The target was a bacterial plasmid stabilization protein, or possibly one domain of it. Its binding site was a mostly helical surface, with aromatic and aliphatic side chains lying among charged ones.

Target sequence: MTTKLVWTPRARSDVKKIYVDIGKSQPLAAERYFARFRAKAESLIDHPHLGERHPEIFPSARMLVEAPYVILYETVPDTDDDEIRCVEIVRVNDGRRDLRTLF

Starting minibinder, 75 residues: DEDEEIIEELWEELMELIKKLKNKPGNSKAAVKRVIDFIHFFFDDDDDDMDIDELIEILEAIIKVIEFFLEAADQ

On the target, Trp7 came from a strand, while helices supplied the rest of the site, including Arg12, Val15, Lys16, Tyr19, Pro27, Leu28, Glu31 and Phe34. The binder faced them with its second and third helices and the loop between. Nothing was measured in a lab: the structures were predicted, and every effect was judged by computation.

## Trial 1: Phe41 to aspartate

The first substitution put aspartate in place of Phe41, a residue on binder helix 2 that lay against target Trp7, Arg12, Val15, Phe34 and Arg38. The calculation disfavored it, and the starting design remained the running best. The model could no longer place the binder with confidence. Despite the nearby arginines, a short, charged side chain was probably a poor replacement for a ring covering so much nonpolar surface.

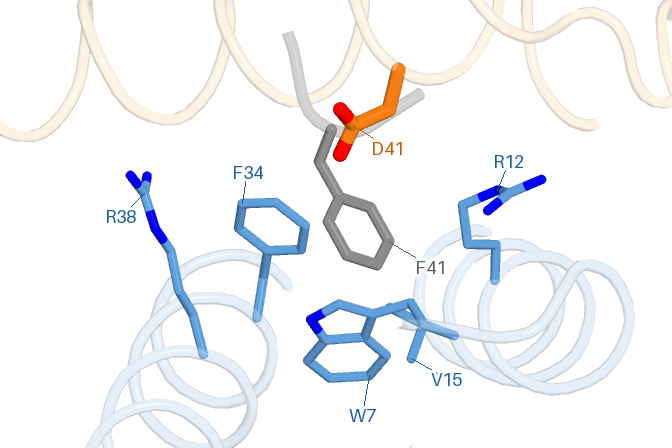
Aspartate (new, orange) in place of binder Phe41 (old, gray), with target Trp7, Arg12, Val15, Phe34 and Arg38 in blue. These views use one predicted model apiece and draw its polar contacts as dashes; only those that persist from model to model count as bonds in the text.

## Trial 2: Phe38 to leucine

Leucine went in place of Phe38, whose ring reached from helix 2 to target Tyr19 and Phe34. By the model, this design was more likely to bind, and it became the running best. Leucine touched the same aromatic residues, which suggested that it kept the useful hydrophobic contact while fitting the space more easily.

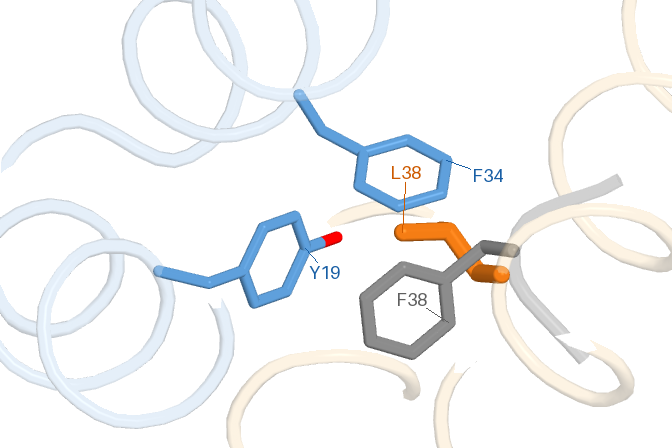
Leucine in place of binder Phe38, beside target Tyr19 and Phe34.

## Trial 3: Ala61 to glutamate

On helix 3, glutamate was tried in place of Ala61, which rested on target Tyr19. The calculation had no real preference, so alanine stayed. Glutamate kept that contact and also reached target Val20 and Gly23. Any gain from the extra packing may have been offset by bringing a charge against a largely nonpolar patch.

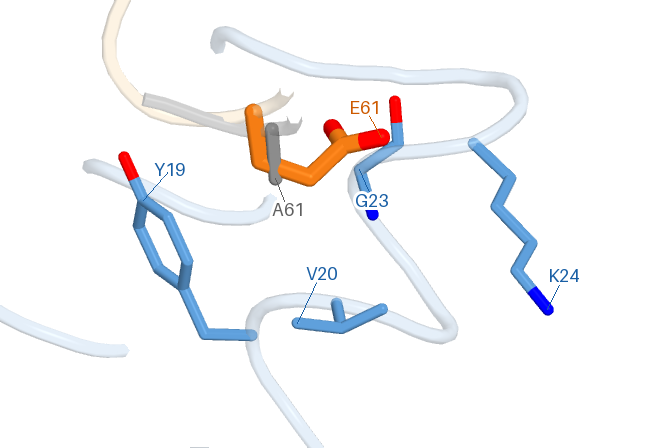
Glutamate in place of binder Ala61, with target Tyr19, Val20, Gly23 and Lys24.

## Trial 4: Lys64 to arginine

This trial put arginine in place of Lys64, a helix 3 residue in contact with target Pro27. The design was about as likely to bind as before, by the model, and the substitution was not carried forward. Arginine stayed against Pro27 and added a hydrogen bond to the backbone of target Gly23. Such a bond competes with water, perhaps explaining why it brought no clear benefit here.

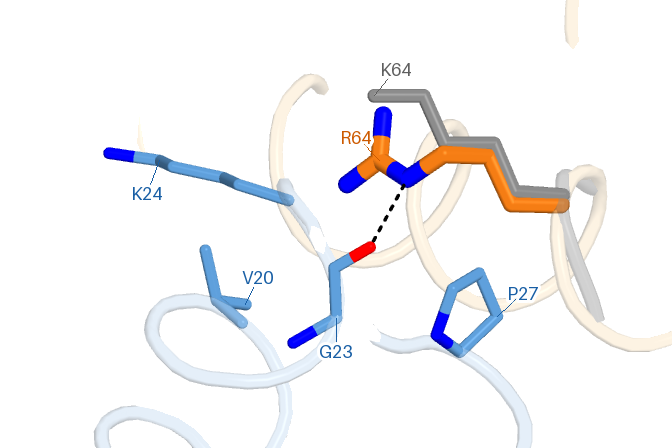
Arginine in place of binder Lys64, near target Gly23 and Pro27.

## Trial 5: Leu38 to alanine

Alanine was put in place of Leu38, which touched target Tyr19 and Phe34 from helix 2. The calculation favored the change, and it was kept. Alanine reached only Phe34, but binder Ile62 now met target Tyr19, and binder Phe69 met target Leu28. A smaller side chain at 38 plausibly let helix 3 settle against the target.

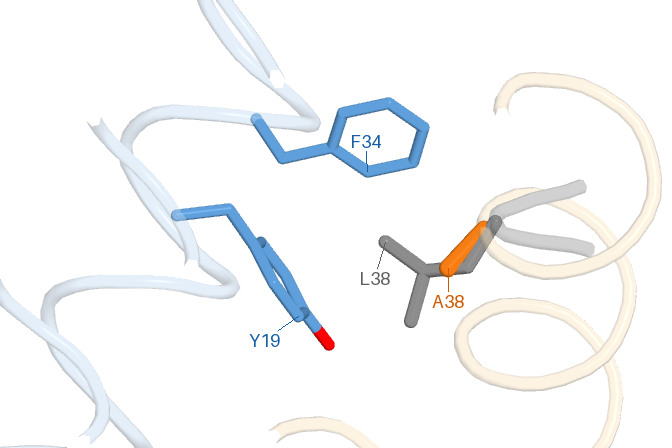
Alanine in place of binder Leu38, with target Tyr19 and Phe34.

## Trial 6: Phe41 to glutamine

Next came glutamine in place of Phe41, the helix 2 ring lying among target Trp7, Arg12, Val15, Phe34 and Arg38. By the model, binding became far less likely, and phenylalanine was retained. As with aspartate, no reliable arrangement of the complex emerged. Since glutamine is neutral, the shared problem was probably the loss of a large hydrophobic group, rather than charge alone.

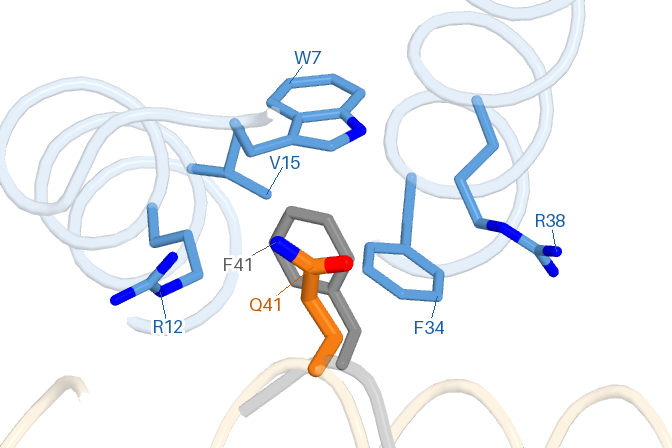
Glutamine in place of binder Phe41, among target Trp7, Arg12, Val15, Phe34 and Arg38.

## Trial 7: Phe41 to methionine, Asp46 to alanine

Two substitutions came together: methionine in place of Phe41, and alanine in place of Asp46. The ring touched target Trp7, Arg12, Val15, Phe34 and Arg38, while the loop aspartate had no lasting partner on the target. The pair was disfavored by the calculation and dropped.

Methionine kept Trp7, Arg12 and Phe34 and made a backbone hydrogen bond to Arg12, but lost Val15 and Arg38. Ala46 stayed out of the interface, while binder Asp37 and Val65 gained contact with target Phe34 and Tyr19, respectively. A flexible chain may have filled the site less well than a ring, though the loop substitution could also have contributed.

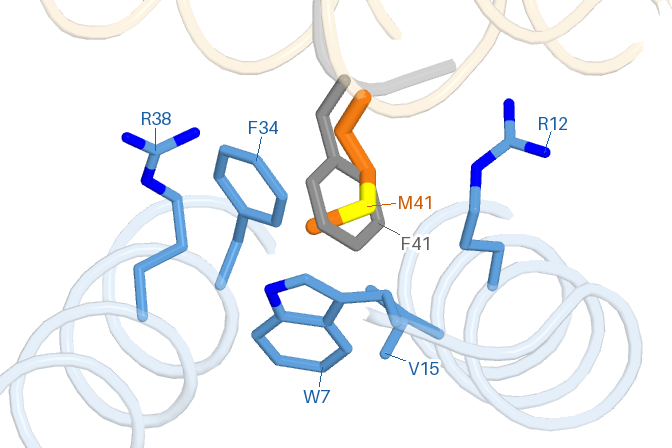
Methionine in place of binder Phe41, with target Trp7, Arg12, Val15, Phe34 and Arg38.

## Trial 8: Lys64 to arginine

Arginine in place of Lys64 was now tried in the design carrying Ala38, where the lysine only grazed target Gly23, Lys24 and Pro27. Favored by the calculation, it joined the running best. Arginine lay against Pro27 and hydrogen-bonded to the Gly23 backbone, just as in trial 4. The difference may have been what it replaced, since lysine was more loosely engaged in this background.

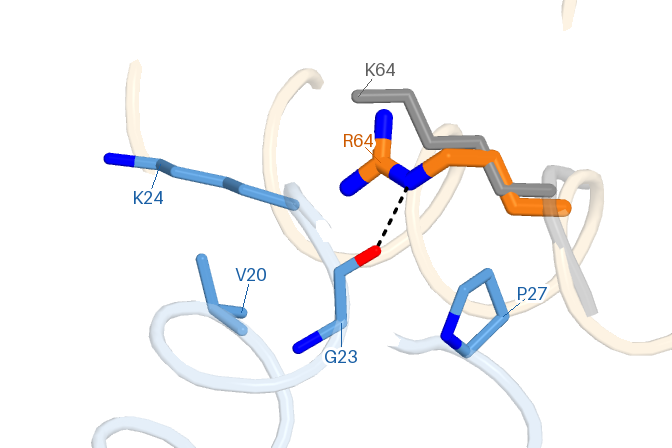
Arginine in place of binder Lys64, alongside target Val20, Gly23, Lys24 and Pro27.

## Trial 9: Glu54 to glutamine

Glutamine went in place of Glu54, a helix 3 residue then without a consistent target contact. The modelled likelihood of binding was essentially unchanged, and glutamate stayed. Glutamine found no partner either, and binder Phe68 lost its contact with target Pro27. The charge at 54 seemed to matter little in this design.

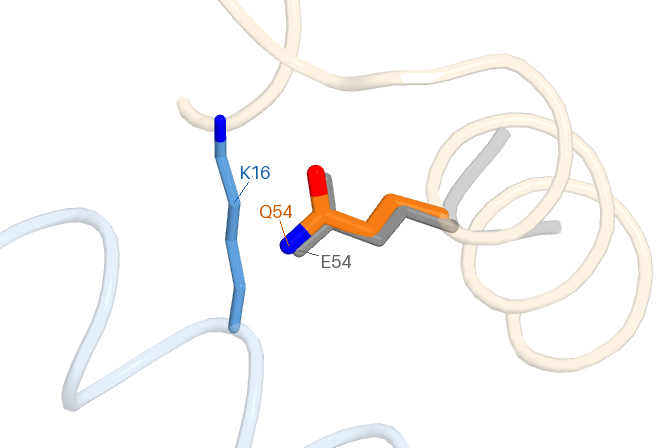
Glutamine in place of binder Glu54, with target Lys16.

## Trial 10: Asp45 to asparagine, Asp47 to glutamate

The binder loop received asparagine in place of Asp45 and glutamate in place of Asp47. Neither aspartate held a stable target contact in the running best, although Asp45 had paired with target Arg12 in the starting design. The result was more likely to bind, by the model, and both substitutions were carried forward.

Asn45 lay against Arg12, Glu47 touched target Pro9 and formed a salt bridge with Arg12, and binder Asp48 also bridged to that arginine. Removing one charge from a crowded acidic loop and lengthening another side chain may have helped the loop gather around it. Neither substitution was tested alone, so the credit belonged to the pair.

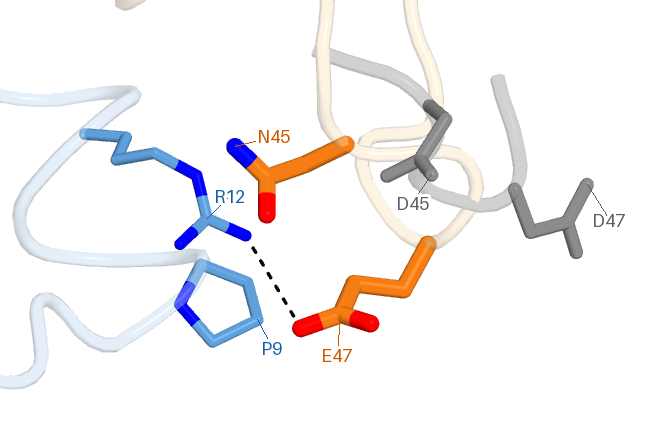
Asparagine and glutamate in place of binder Asp45 and Asp47, near target Pro9 and Arg12.

## Trial 11: Ala38 to phenylalanine

Phenylalanine was tried in place of Ala38, whose methyl group touched target Phe34. The calculation strongly disfavored it, leaving the running best unchanged. The ring reached target Tyr19 and Phe34, but binder Phe42 lost both, and the salt bridge from binder Glu47 to target Arg12 disappeared. Bulk at 38 apparently competed with Phe42, a helical turn away, for the same surface.

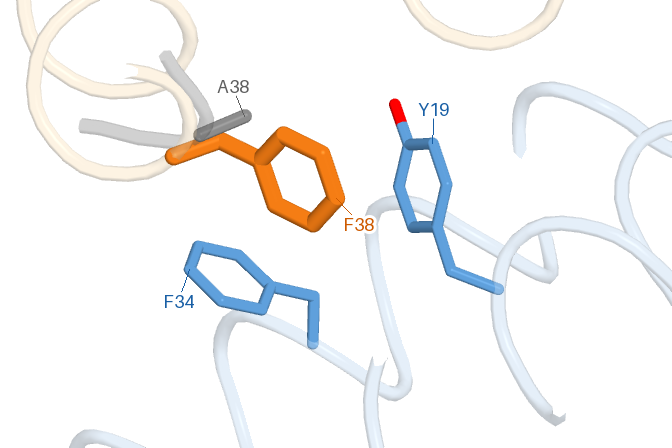
Phenylalanine in place of binder Ala38, beside target Tyr19 and Phe34.

## Trial 12: Ala61 to glutamate

Glutamate went in place of Ala61, which by now rested on both target Tyr19 and Val20. By the model, this design was less likely to bind, so alanine was kept. Glutamate touched Tyr19, Val20 and Gly23, as it had when it made no difference in trial 3. With alanine already reaching Val20, the longer side chain perhaps added too little packing to pay for its charge.

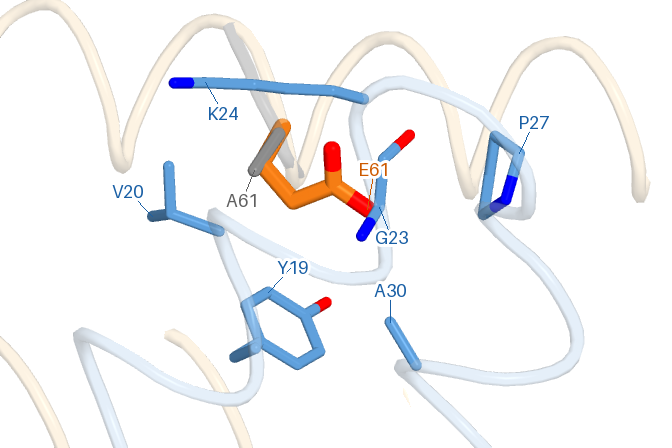
Glutamate in place of binder Ala61, with target residues including Tyr19, Val20 and Gly23.

## Trial 13: His40 to glutamate, Phe69 to isoleucine

This trial combined glutamate in place of His40, on helix 2, with isoleucine in place of Phe69, on helix 3. The histidine made no regular contact with the target, whereas the phenylalanine lay against target Glu31. The combination was heavily disfavored by the calculation, and neither change was kept.

Glu40 found no target partner, and Ile69 merely brushed target Leu28. Binder Val65 gained contact with target Tyr19, but binder Glu47 lost its salt bridge to Arg12. Losing the ring, adding charge to an already acidic binder, or both could have been responsible.

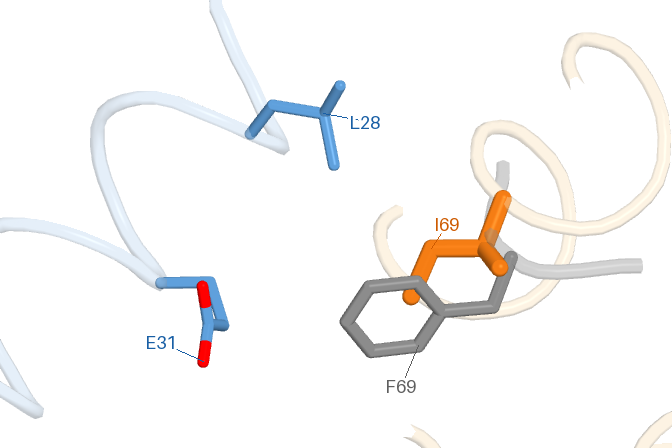
Isoleucine in place of binder Phe69, near target Leu28 and Glu31.

## Trial 14: Phe68 to alanine

Toward the end of helix 3, alanine was put in place of Phe68, which leaned on target Leu28. Binding became more likely, by the model, and this design took over as the running best. Alanine touched target Pro27 as well as Leu28, suggesting that a methyl group let the helix approach more closely than the ring had.

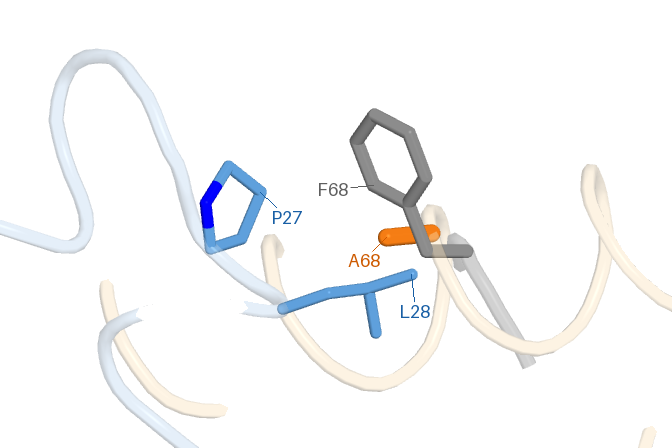
Alanine in place of binder Phe68, with target Pro27 and Leu28.

## Trial 15: Ala38 to phenylalanine

With Ala68 present, phenylalanine went in place of Ala38, which still contacted target Phe34. The model rated this design far less likely to bind, and alanine remained. The ring again met target Tyr19 and Phe34, while this time binder Ile62 lost its contact with Tyr19. The affected neighbor differed from trial 11, but crowding was a likely explanation for both.

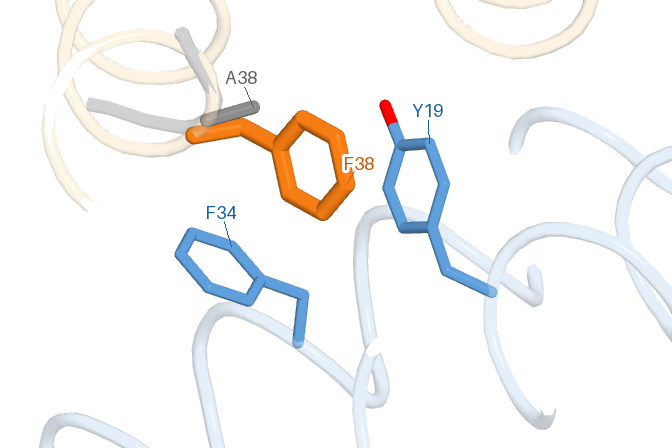
Phenylalanine in place of binder Ala38, shown with target Tyr19 and Phe34.

## Trial 16: Phe69 to isoleucine

Isoleucine in place of Phe69 was tried alone, at a point when the ring touched target Leu28 and Glu31. The calculation disfavored it, so phenylalanine stayed. Isoleucine only skimmed Leu28 and no longer met Glu31, probably because the shorter, branched side chain lacked the reach. This supported a role for position 69 in trial 13, without establishing why that loss was larger.

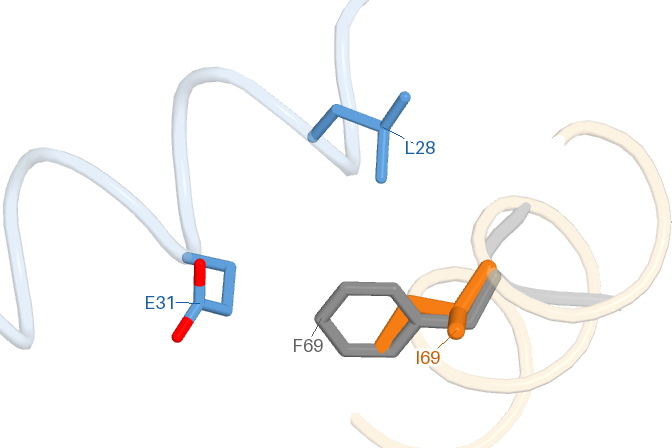
Isoleucine in place of binder Phe69, alongside target Leu28 and Glu31.

## The final design and what the target wanted

The overall best was the design from trial 14, carrying Ala38, Asn45, Glu47, Arg64 and Ala68. By the model, it was far more likely to bind than the starting design, and its interface was confidently predicted.

Final sequence: DEDEEIIEELWEELMELIKKLKNKPGNSKAAVKRVIDAIHFFFDNDEDDMDIDELIEILEAIIRVIEAFLEAADQ

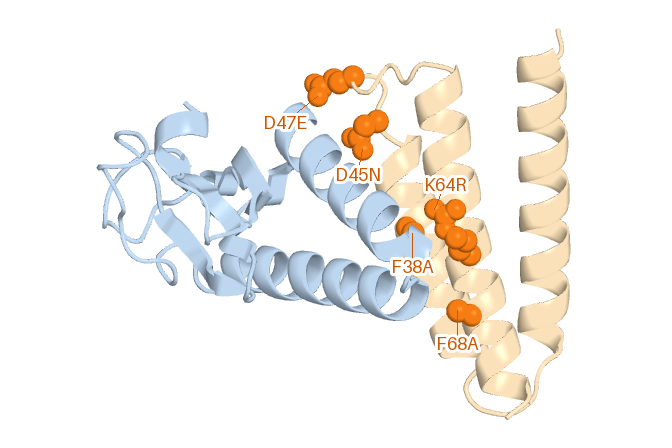
The final complex, with the target pale blue, the binder pale orange and side chains that differ from the start as orange spheres.

The predictions favored a hydrophobic center with an aromatic ring at binder position 41, against target Trp7, Arg12, Val15 and Phe34. Binder Phe42, Ile58 and Ile62 packed around target Tyr19, though none was varied. Farther along, phenylalanine was preferred to isoleucine at 69, where it spanned target Leu28 and Glu31. Among these large residues, the calculation favored alanine at 38, 61 and 68, apparently leaving room for close packing.

At the edges, the predictions favored arginine at 64, reaching the target Gly23 backbone, once Ala38 was present. They also favored Asn45 and Glu47 together, joining binder Asp48 around target Arg12. They argued against polar replacements at 41, a bulky ring at 38 and glutamate at 61, even though the last two touched more of the target than alanine did.